# Substitutions in a minibinder against a Bacillaceae ABC transporter permease

The target is an ABC transporter permease from Bacillaceae, possibly a single domain of it: MGIRKECKCKSSAFRAVNTATSIPFPVANTFGRVLFSNEQFDLANEYNPATSTFVAKTAGIYFFTSAIIFRPNNLNVDYEVQLQFTVNGSAPDVEVDYTGFNAAIFNVVEVNDILRLNAGDRVEVIALSTTPGSILADSRVRFAGARFPSPTA

We start from this 90-residue minibinder: GRSGLRSVEVTVRPRPDYFRITAVVRAVRDGRPQRFVSETLISRGRTTLERVLARAERILARQVRVWRRGFRWLGAPADLESARVIVDDR

Predicted starting complex, target first:
Amino acid sequence: MGIRKECKCKSSAFRAVNTATSIPFPVANTFGRVLFSNEQFDLANEYNPATSTFVAKTAGIYFFTSAIIFRPNNLNVDYEVQLQFTVNGSAPDVEVDYTGFNAAIFNVVEVNDILRLNAGDRVEVIALSTTPGSILADSRVRFAGARFPSPTA
Amino acid sequence: GRSGLRSVEVTVRPRPDYFRITAVVRAVRDGRPQRFVSETLISRGRTTLERVLARAERILARQVRVWRRGFRWLGAPADLESARVIVDDR
């Protein structure tokens, strides 16, 4: 009879922001990737800032958060912005959701989710706006996450 | 363990130049209270309180779904004691 070994896994958490370059969304109603190339920390080396991709090294339950500031090209129209996570390039079971109405200042669109991931699963952020515009380069434009302590450990 | 989801409250605070929407999820994890807070600021611009309240209701509904699902995956009680939108106009 072997003794069950508790996994003393490395903590999983990361945070990245987009402070370098605004991200154009020139075509309405078309999803595009949101990029966060300025990595602030990554405890388990799971985030690739070059591709803005989180890849889980450990199966588990993860919390994710992302926020953007969207600036429409035309400030005189109502519009909506969607911000969502994808798992392995698809959002079949991830609820899309945040929509916002036009605001020239202090308009932050934010999404949070809890995802059950297998090791190797890839999480990315996509956005869509009903009017052309761009995502600002700002430290409030962020992608972060952490793994909950494992209930199976 | 003594873990479980407790409540989700979304508070809309009108201010002179913007609306502040604060979502607070309250839970207990291994006997300790936990709070998860997120905020959205919406310029008054062309929006109205009615539209902001509709947005707050969607935020509430999503947070309820996400956190109930999350706590079920964690093997913990996920029934909420309360879930509501509040307007705090001081």

Plausible as they may sound, the structures and binding effects that follow are all computed, and none is measured.

Round 1. We begin with p.Glu39Met, p.Ser43Thr and p.Leu74Tyr in the binder. On the third strand, Glu39 grazes target Glu110 and Ser43 rests on target Ile105, while Leu74, on the helix, lies against target Ile61 and Phe148. Now, when it comes to this trio, predicted binding gets much worse. Met39 makes a backbone hydrogen bond to Glu110, Thr43 only skims the target, and Tyr74 trades Ile61 for target Pro151. Compact leucine may suit that hydrophobic patch better, though we cannot separate the substitutions.

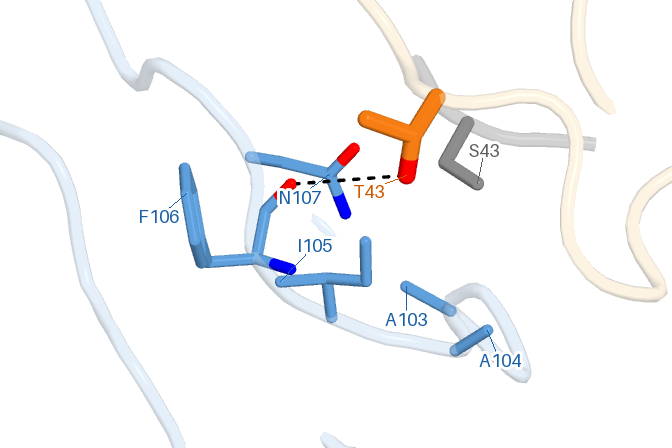
Here is p.Ser43Thr beside target Ala103, Ile105 and Asn107, with the old side chain gray, the new one orange and target residues blue. Here and below, any dashes link polar atoms that lie close in one sampled model; the text counts only contacts that most of the models share.

Round 2. Next come p.Ser43Arg and p.Ala54Arg. Ser43 rests on target Ile105, and Ala54, on the helix, has no lasting partner. These substitutions in the binder: likely on par with the working design, still our starting sequence. Arg43 lies against target Asn102 and Arg54 stays clear, so neither new charge finds a salt bridge. We keep neither.

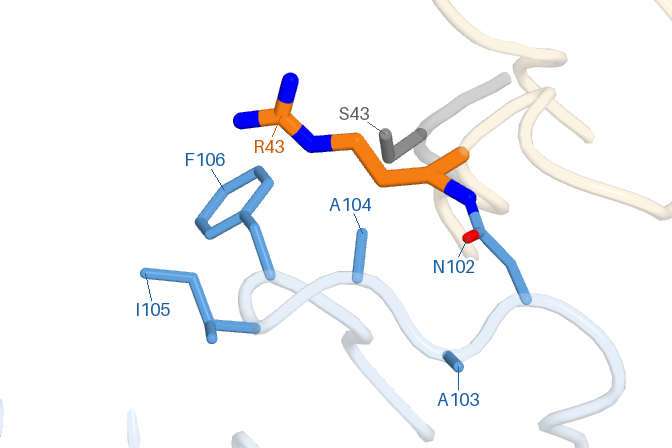
This is p.Ser43Arg near target Asn102, Ala103 and Ile105.

Round 3. We try p.Arg55Leu, p.Arg62Asn and p.Arg65Ile along the helix. Arg55 leans on target Tyr98 and Thr99, Arg62 bonds to target Asp113 and the Asn112 backbone, and Arg65 pairs with target Glu95. The variant shows essentially unchanged predicted binding. Leu55 retains Tyr98, Asn62 hydrogen-bonds to the backbone of target Glu95 and Asp97, and Ile65 just brushes Glu95. The new bonds may offset the lost salt bridges, or those bridges may be worth little. The working design stands.

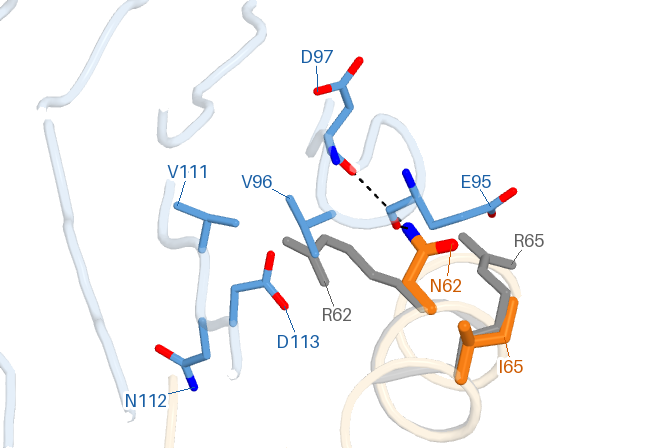
We see p.Arg62Asn and p.Arg65Ile with target Glu95, Asp97, Asn112 and Asp113.

Round 4. Take p.Arg29Leu and p.Val66Ile. Arg29, on the second strand, grazes target Pro149, and Val66, on the helix, sits against target Asp113 and Ile114. Binding, given this pair, is predicted to rise. Leu29 settles on target Phe148 and Ile66 stays on Asp113. Elsewhere, binder Phe36 meets target Phe63, and binder Gln63 hydrogen-bonds to target Asn112. Leucine plausibly suits a hydrophobic surface better than arginine, but either substitution could be responsible. Both enter the working design.

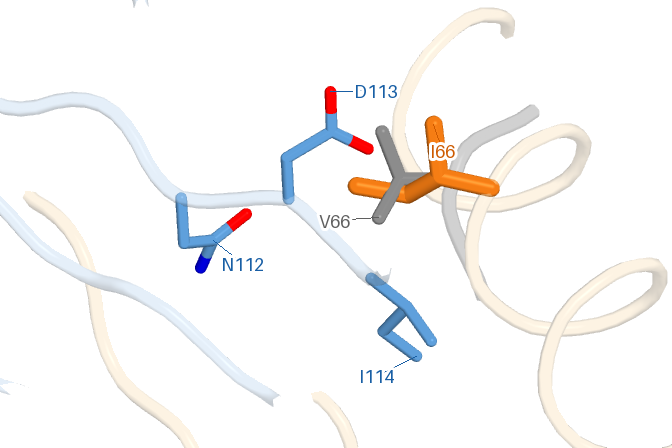
This view has p.Val66Ile beside target Asn112, Asp113 and Ile114.

Round 5. Now we have p.Ser43Gly, p.Arg44Lys and p.Ala54Glu. Ser43 currently contacts target Phe101 and Ala103, while Arg44, in a loop, and Ala54 have no regular partner. Introduced into the working design, these produce no net change in computed binding. Gly43 and Lys44 make only glancing contacts, Glu54 stays off the target, and binder Arg62 picks up target Glu95. The serine side chain seems dispensable, but nothing is carried forward.

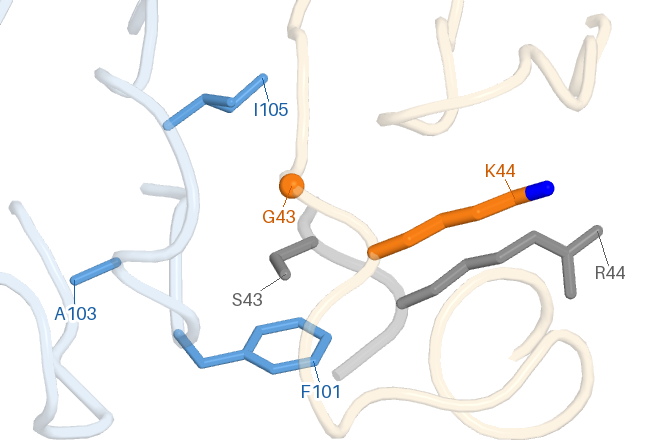
Here p.Ser43Gly and p.Arg44Lys appear with target Phe101, Ala103 and Ile105.

Round 6. Consider p.Tyr18Ile, p.Arg65Met and p.Leu74Pro. Tyr18, on the second strand, brushes target Ile105, Arg65 brushes target Asp93, and Leu74 covers target Ile61 and Phe148. With these three, predicted binding gets far worse. No reliable bound arrangement emerges, so we have no new contacts to read. Proline lacks the backbone hydrogen a helix uses for bonding, which makes it a natural suspect.

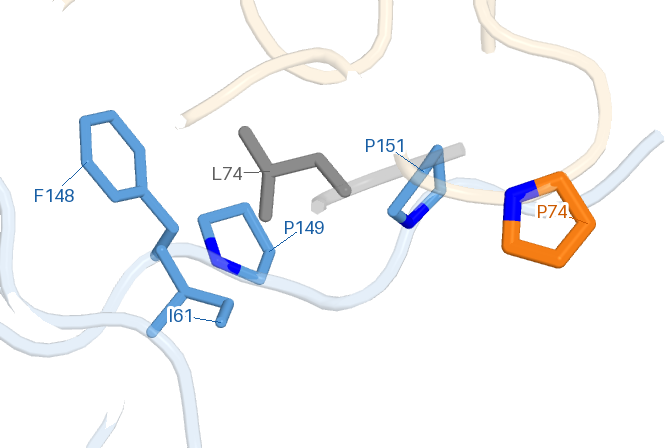
We see p.Leu74Pro, overlaid on the earlier design's pose, near target Ile61 and Phe148.

Round 7. Our substitutions are p.Leu29Tyr, p.Trp67Ser and p.Gly75Val. Leu29 touches target Phe148, the helix residue Trp67 spans target Phe63, Ile114 and Phe148, and Gly75, in a loop, has no stable contact. This set in the binder: likely a far poorer binder than the working design. Again the complex cannot be placed with confidence. Small, polar serine probably cannot replace tryptophan's broad hydrophobic face, although the other changes may contribute.

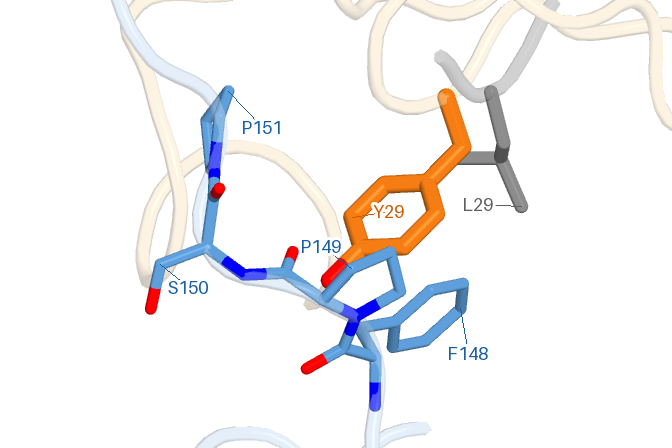
This is p.Leu29Tyr, superimposed on the earlier design's pose, by target Phe148 and Pro149.

Round 8. We turn to p.Phe36Val, p.Glu39Phe and p.Leu74Phe. Phe36, on the third strand, meets target Phe63, Glu39 now has a backbone hydrogen bond to target Glu110, and Leu74 covers target Ile61 and Phe148. The variant shows sharply reduced predicted binding. Val36 and Phe39 keep those contacts, but Phe74 leaves Ile61 for target Pro149 and Pro151. Binder Phe71 joins it on Phe148 as binder Trp67 lets go. Hydrophobicity alone, it seems, does not guarantee a fit.

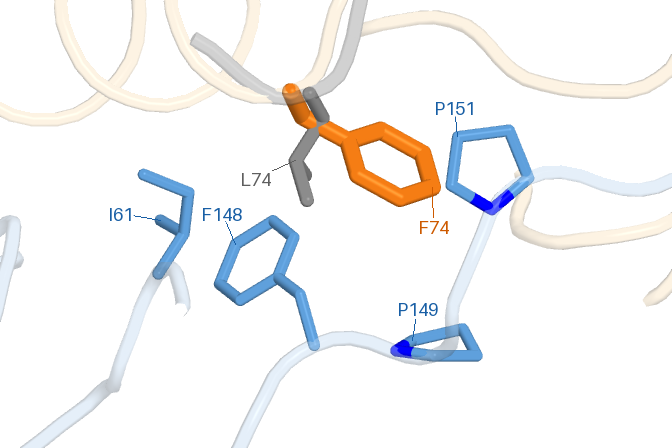
Here is p.Leu74Phe with target Ile61, Phe148, Pro149 and Pro151.

Round 9. Next are p.Glu39Tyr, p.Ser43Trp and p.Trp67Ala. Glu39 bonds to target Glu110, Ser43 contacts target Phe101 and Ala103, and Trp67 spans target Phe63, Ile114 and Phe148. Given these changes, modelled binding drops steeply. Tyr39 loses the backbone bond, and Ala67 no longer holds the target. Trp43 finds target Ile105 and the Phe106 backbone, and binder Phe36 reaches Phe148, but these apparently cannot repay the losses.

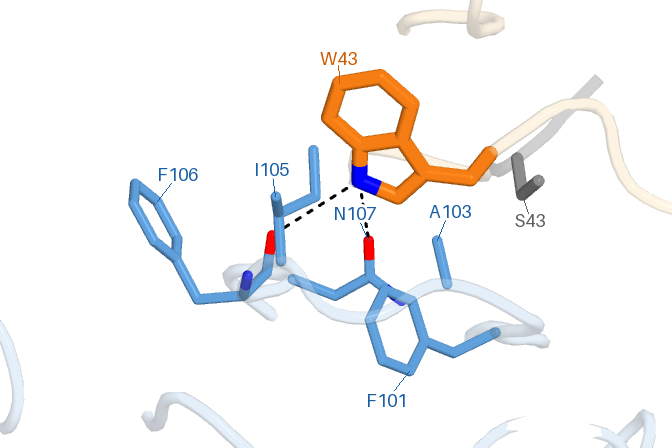
We see p.Ser43Trp among target Phe101, Ala103, Ile105 and Phe106.

Round 10. Here we make p.Val37Pro, p.Arg46Leu and p.Gly75Trp. Val37, on the third strand, skims target Glu110, the loop residue Arg46 pairs with target Asp78 and leans on Phe101, and Gly75 has no partner. In the working design, these produce a predicted loss in binding. Pro37 still skims Glu110, Leu46 moves to target Val77 and Asn102, and Trp75 reaches target Phe148. The missing salt bridge may be the cost, or proline may disturb the strand.

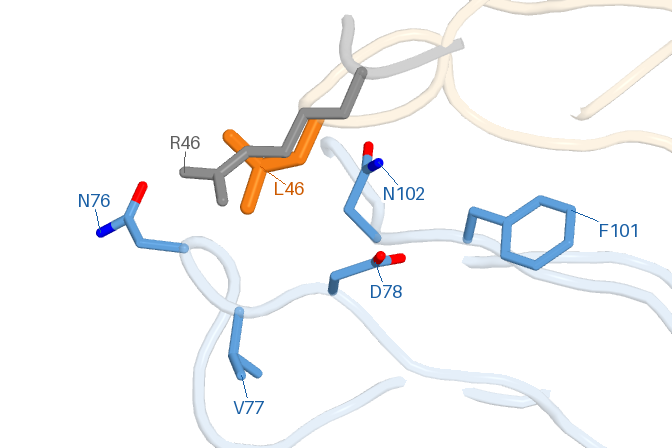
This is p.Arg46Leu near target Val77, Asp78, Phe101 and Asn102.

Round 11. We combine p.Arg62Ile, p.Trp67Leu and p.Leu74Tyr. Arg62 engages target Asp97, Asp113 and the Asn112 backbone, while Trp67 and Leu74 cover the target's hydrophobic patch around Phe148. As for this combination, predicted binding gets much worse. The binder repositions, Ile62 rests on target Glu95, and Leu67 only grazes target Ile114. Binder Phe36 and Gln63 lose their partners too. Tyr74 keeps target Ile61 and adds a hydrogen bond to the Pro149 backbone, so touching Ile61 is not enough. Leucine may simply be too small at 67.

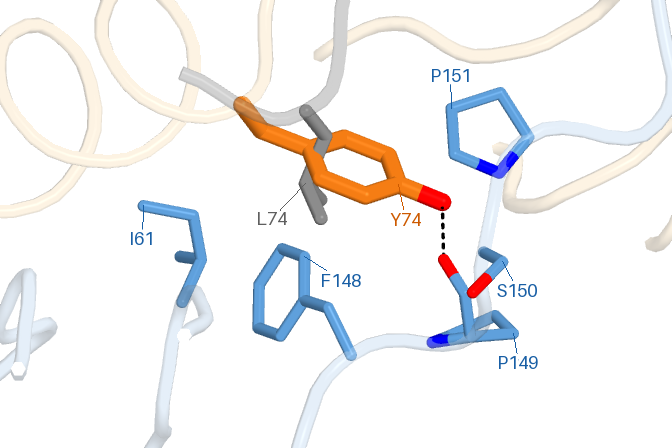
Here p.Leu74Tyr appears with target Ile61, Phe148, Pro149 and Pro151.

Round 12. On the third strand we try p.Phe36Tyr and p.Glu39Asn. Phe36 lies on target Phe63, and Glu39 bonds through its backbone to target Glu110. This pair in the binder: likely level with the working design. Tyr36 exchanges Phe63 for a light touch on target Phe148, and Asn39 preserves the bond, which needs no particular side chain. We adopt neither.

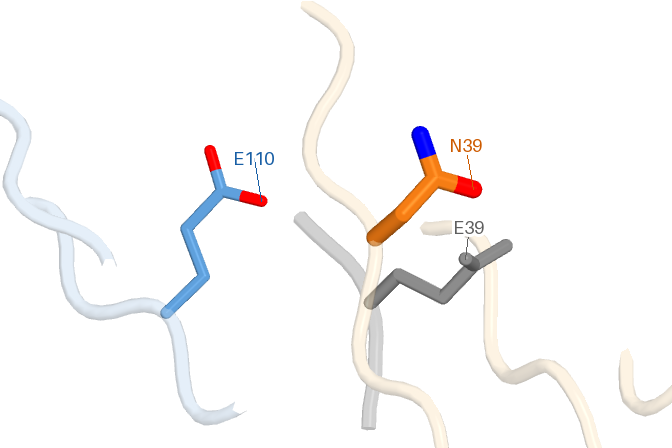
We see p.Glu39Asn opposite target Glu110.

Round 13. Now for p.Ile66Leu and p.Leu74Gln. Ile66 sits against target Asp113, and Leu74 against target Ile61 and Phe148. The variant shows greatly reduced computed binding. Leu66 adds target Glu95, Gln74 retains only Phe148, and binder Ser38 replaces binder Gln63 in bonding to target Asn112. A polar amide probably suits the hydrophobic patch poorly, though the altered branching at 66 may matter too.

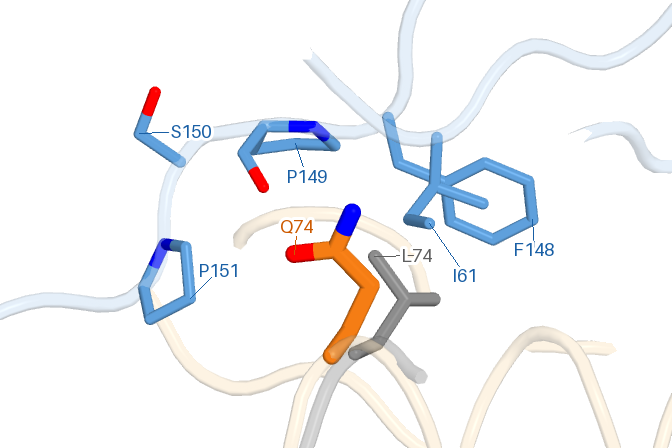
This is p.Leu74Gln beside target Ile61, Phe148 and Pro149.

Round 14. We make p.Gln34Leu, p.Ile42Leu and p.Ser43Gly, all on the third strand. Gln34 has no consistent partner, Ile42 grazes target Thr99, and Ser43 contacts target Phe101 and Ala103. Binding, given these three, is expected to rise. Leu42 now lies on Phe101, Leu34 brushes target Phe148, and Gly43 skims target Asn102 and Ala103. Binder Leu29 gains target Pro149 and binder Phe36 gains target Asn112, while binder Trp67 releases Phe148. Leucine against an aromatic ring is an appealing explanation, but it is not tested alone. All three join the working design.

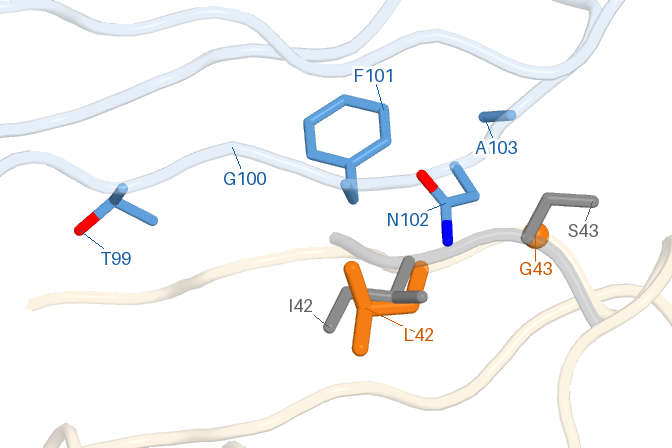
Here are p.Ser43Gly and p.Ile42Leu along target Thr99, Phe101, Asn102 and Ala103.

Round 15. Take p.Phe36Leu, p.Leu42Ser and p.Ile66Leu. Phe36 touches target Phe63 and Asn112, Leu42 touches target Phe101, and Ile66 touches target Asp113 and Ile114. Introduced together, they produce a large loss in predicted binding. Leu36 gives up Asn112, but Ser42 and Leu66 keep their partners, and binder Trp67 regains target Phe148. The contacts do little to explain the size of the drop, though smaller side chains at 36 and 42 may bury less surface.

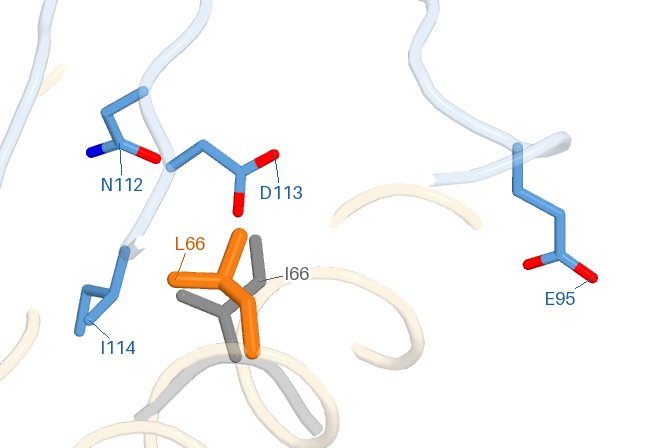
We see p.Ile66Leu with target Glu95, Asp113 and Ile114.

Round 16. Next come p.Gly43Glu, p.Arg65His and p.Leu74Gln. Gly43 skims target Asn102 and Ala103, Arg65 pairs with target Glu95, and Leu74 covers target Ile61 and Phe148. Now, when it comes to these, predicted binding gets worse. Glu43 bonds to the backbone of target Ala104, His65 drifts off the target, and binder Ile66 slips from target Ile114 to Asn112. Gln74 keeps leucine's partners and bonds to the target's Pro149 backbone, yet polar bonds may be poor compensation for a hydrophobic fit.

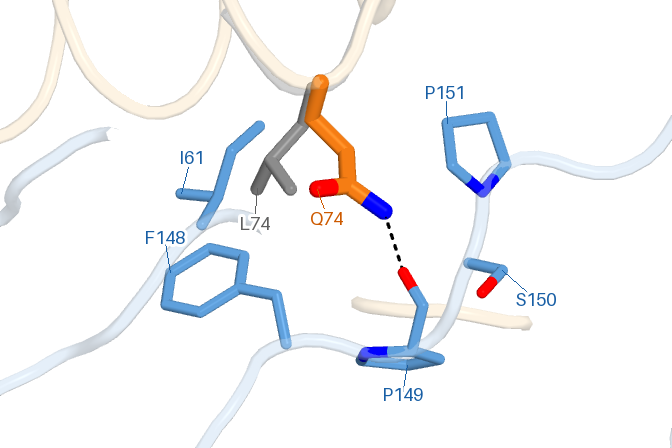
This view has p.Leu74Gln among target Ile61, Phe148 and Pro149.

Round 17. We try p.Leu29Ile and p.Gly70Ala. Leu29 rests on target Phe148 and Pro149, and Gly70, in the helix, just reaches target Ile114. These substitutions in the binder: likely a poorer binder than the working design. Ile29 keeps the same partners, Ala70 presses on Ile114, and binder Leu41 gains a backbone bond with target Val108. The contacts leave the loss unexplained, although an added methyl group could crowd a close approach.

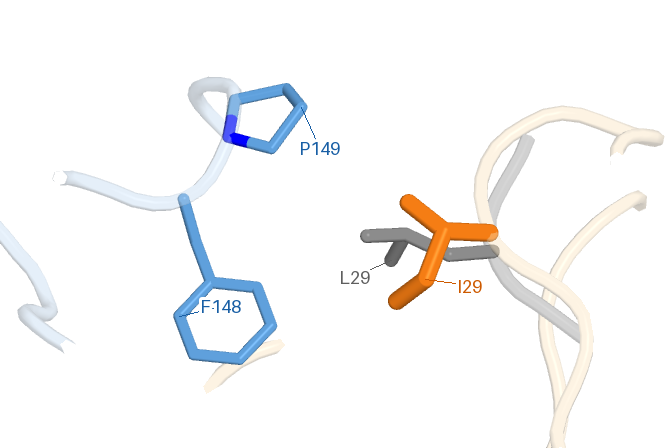
Here is p.Leu29Ile against target Phe148 and Pro149.

Round 18. Consider p.Ile66Trp and p.Leu74Met. Ile66 lies against target Asp113 and Ile114, and Leu74 against target Ile61 and Phe148. The variant shows much weaker predicted binding. Met74 keeps both partners, while Trp66 leaves Ile114 and spreads over target Val111, Asn112 and Asp113. Binder Arg62 and Gln63 lose their hydrogen bonds to Asn112, and binder Leu29 loses target Pro149. The bulky ring may be displacing its neighbours, though we cannot clear methionine.

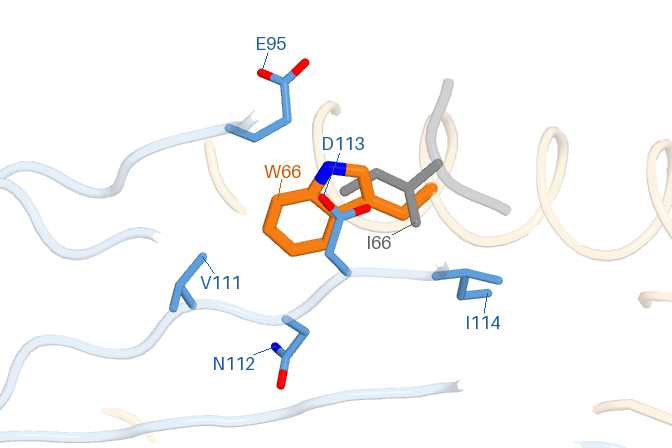
We see p.Ile66Trp with target Val111, Asn112, Asp113 and Ile114.

The best design, then, comes from round 14 and carries p.Arg29Leu, p.Gln34Leu, p.Ile42Leu, p.Ser43Gly and p.Val66Ile. It is predicted to bind far better than the start, with a confidently modelled interface.

Its sequence is: GRSGLRSVEVTVRPRPDYFRITAVVRAVLDGRPLRFVSETLLGRGRTTLERVLARAERILARQVRIWRRGFRWLGAPADLESARVIVDDR

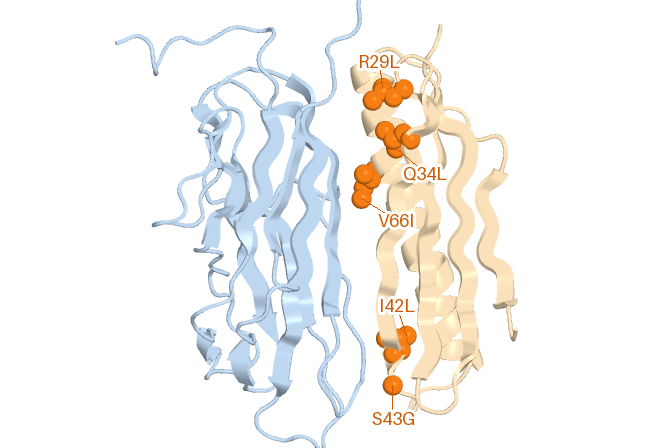
In the whole final complex, the target is pale blue, the binder pale orange, and side chains that differ from the start are orange spheres.

So what does this target want? The predictions favor hydrophobic cover for its Ile61, Phe63, Ile114, Phe148 and Pro149, supplied by binder Leu29, Phe36, Ile66, Trp67, Trp73 and Leu74. They also favor binder Leu42 against target Phe101, and a strand backbone at binder position 39 that can bond to target Glu110.

Around that core, binder Arg46, Arg62, Arg65 and Arg69 pair with target Asp78, Asp97, Glu95 and Asp113 respectively, and binder Gln63 bonds to target Asn112. Arg62 and Arg65 appear replaceable in at least one combination, while Arg69 and Trp73 remain untested. Binder positions 43 and 54 look tolerant.

Above all, the predictions favor keeping binder Leu74 and Trp67, since every variant that replaces either fares worse, although always alongside other substitutions. With the same caution, they argue against shrinking binder Phe36, putting leucine or tryptophan at 66, and placing proline in the helix or third strand.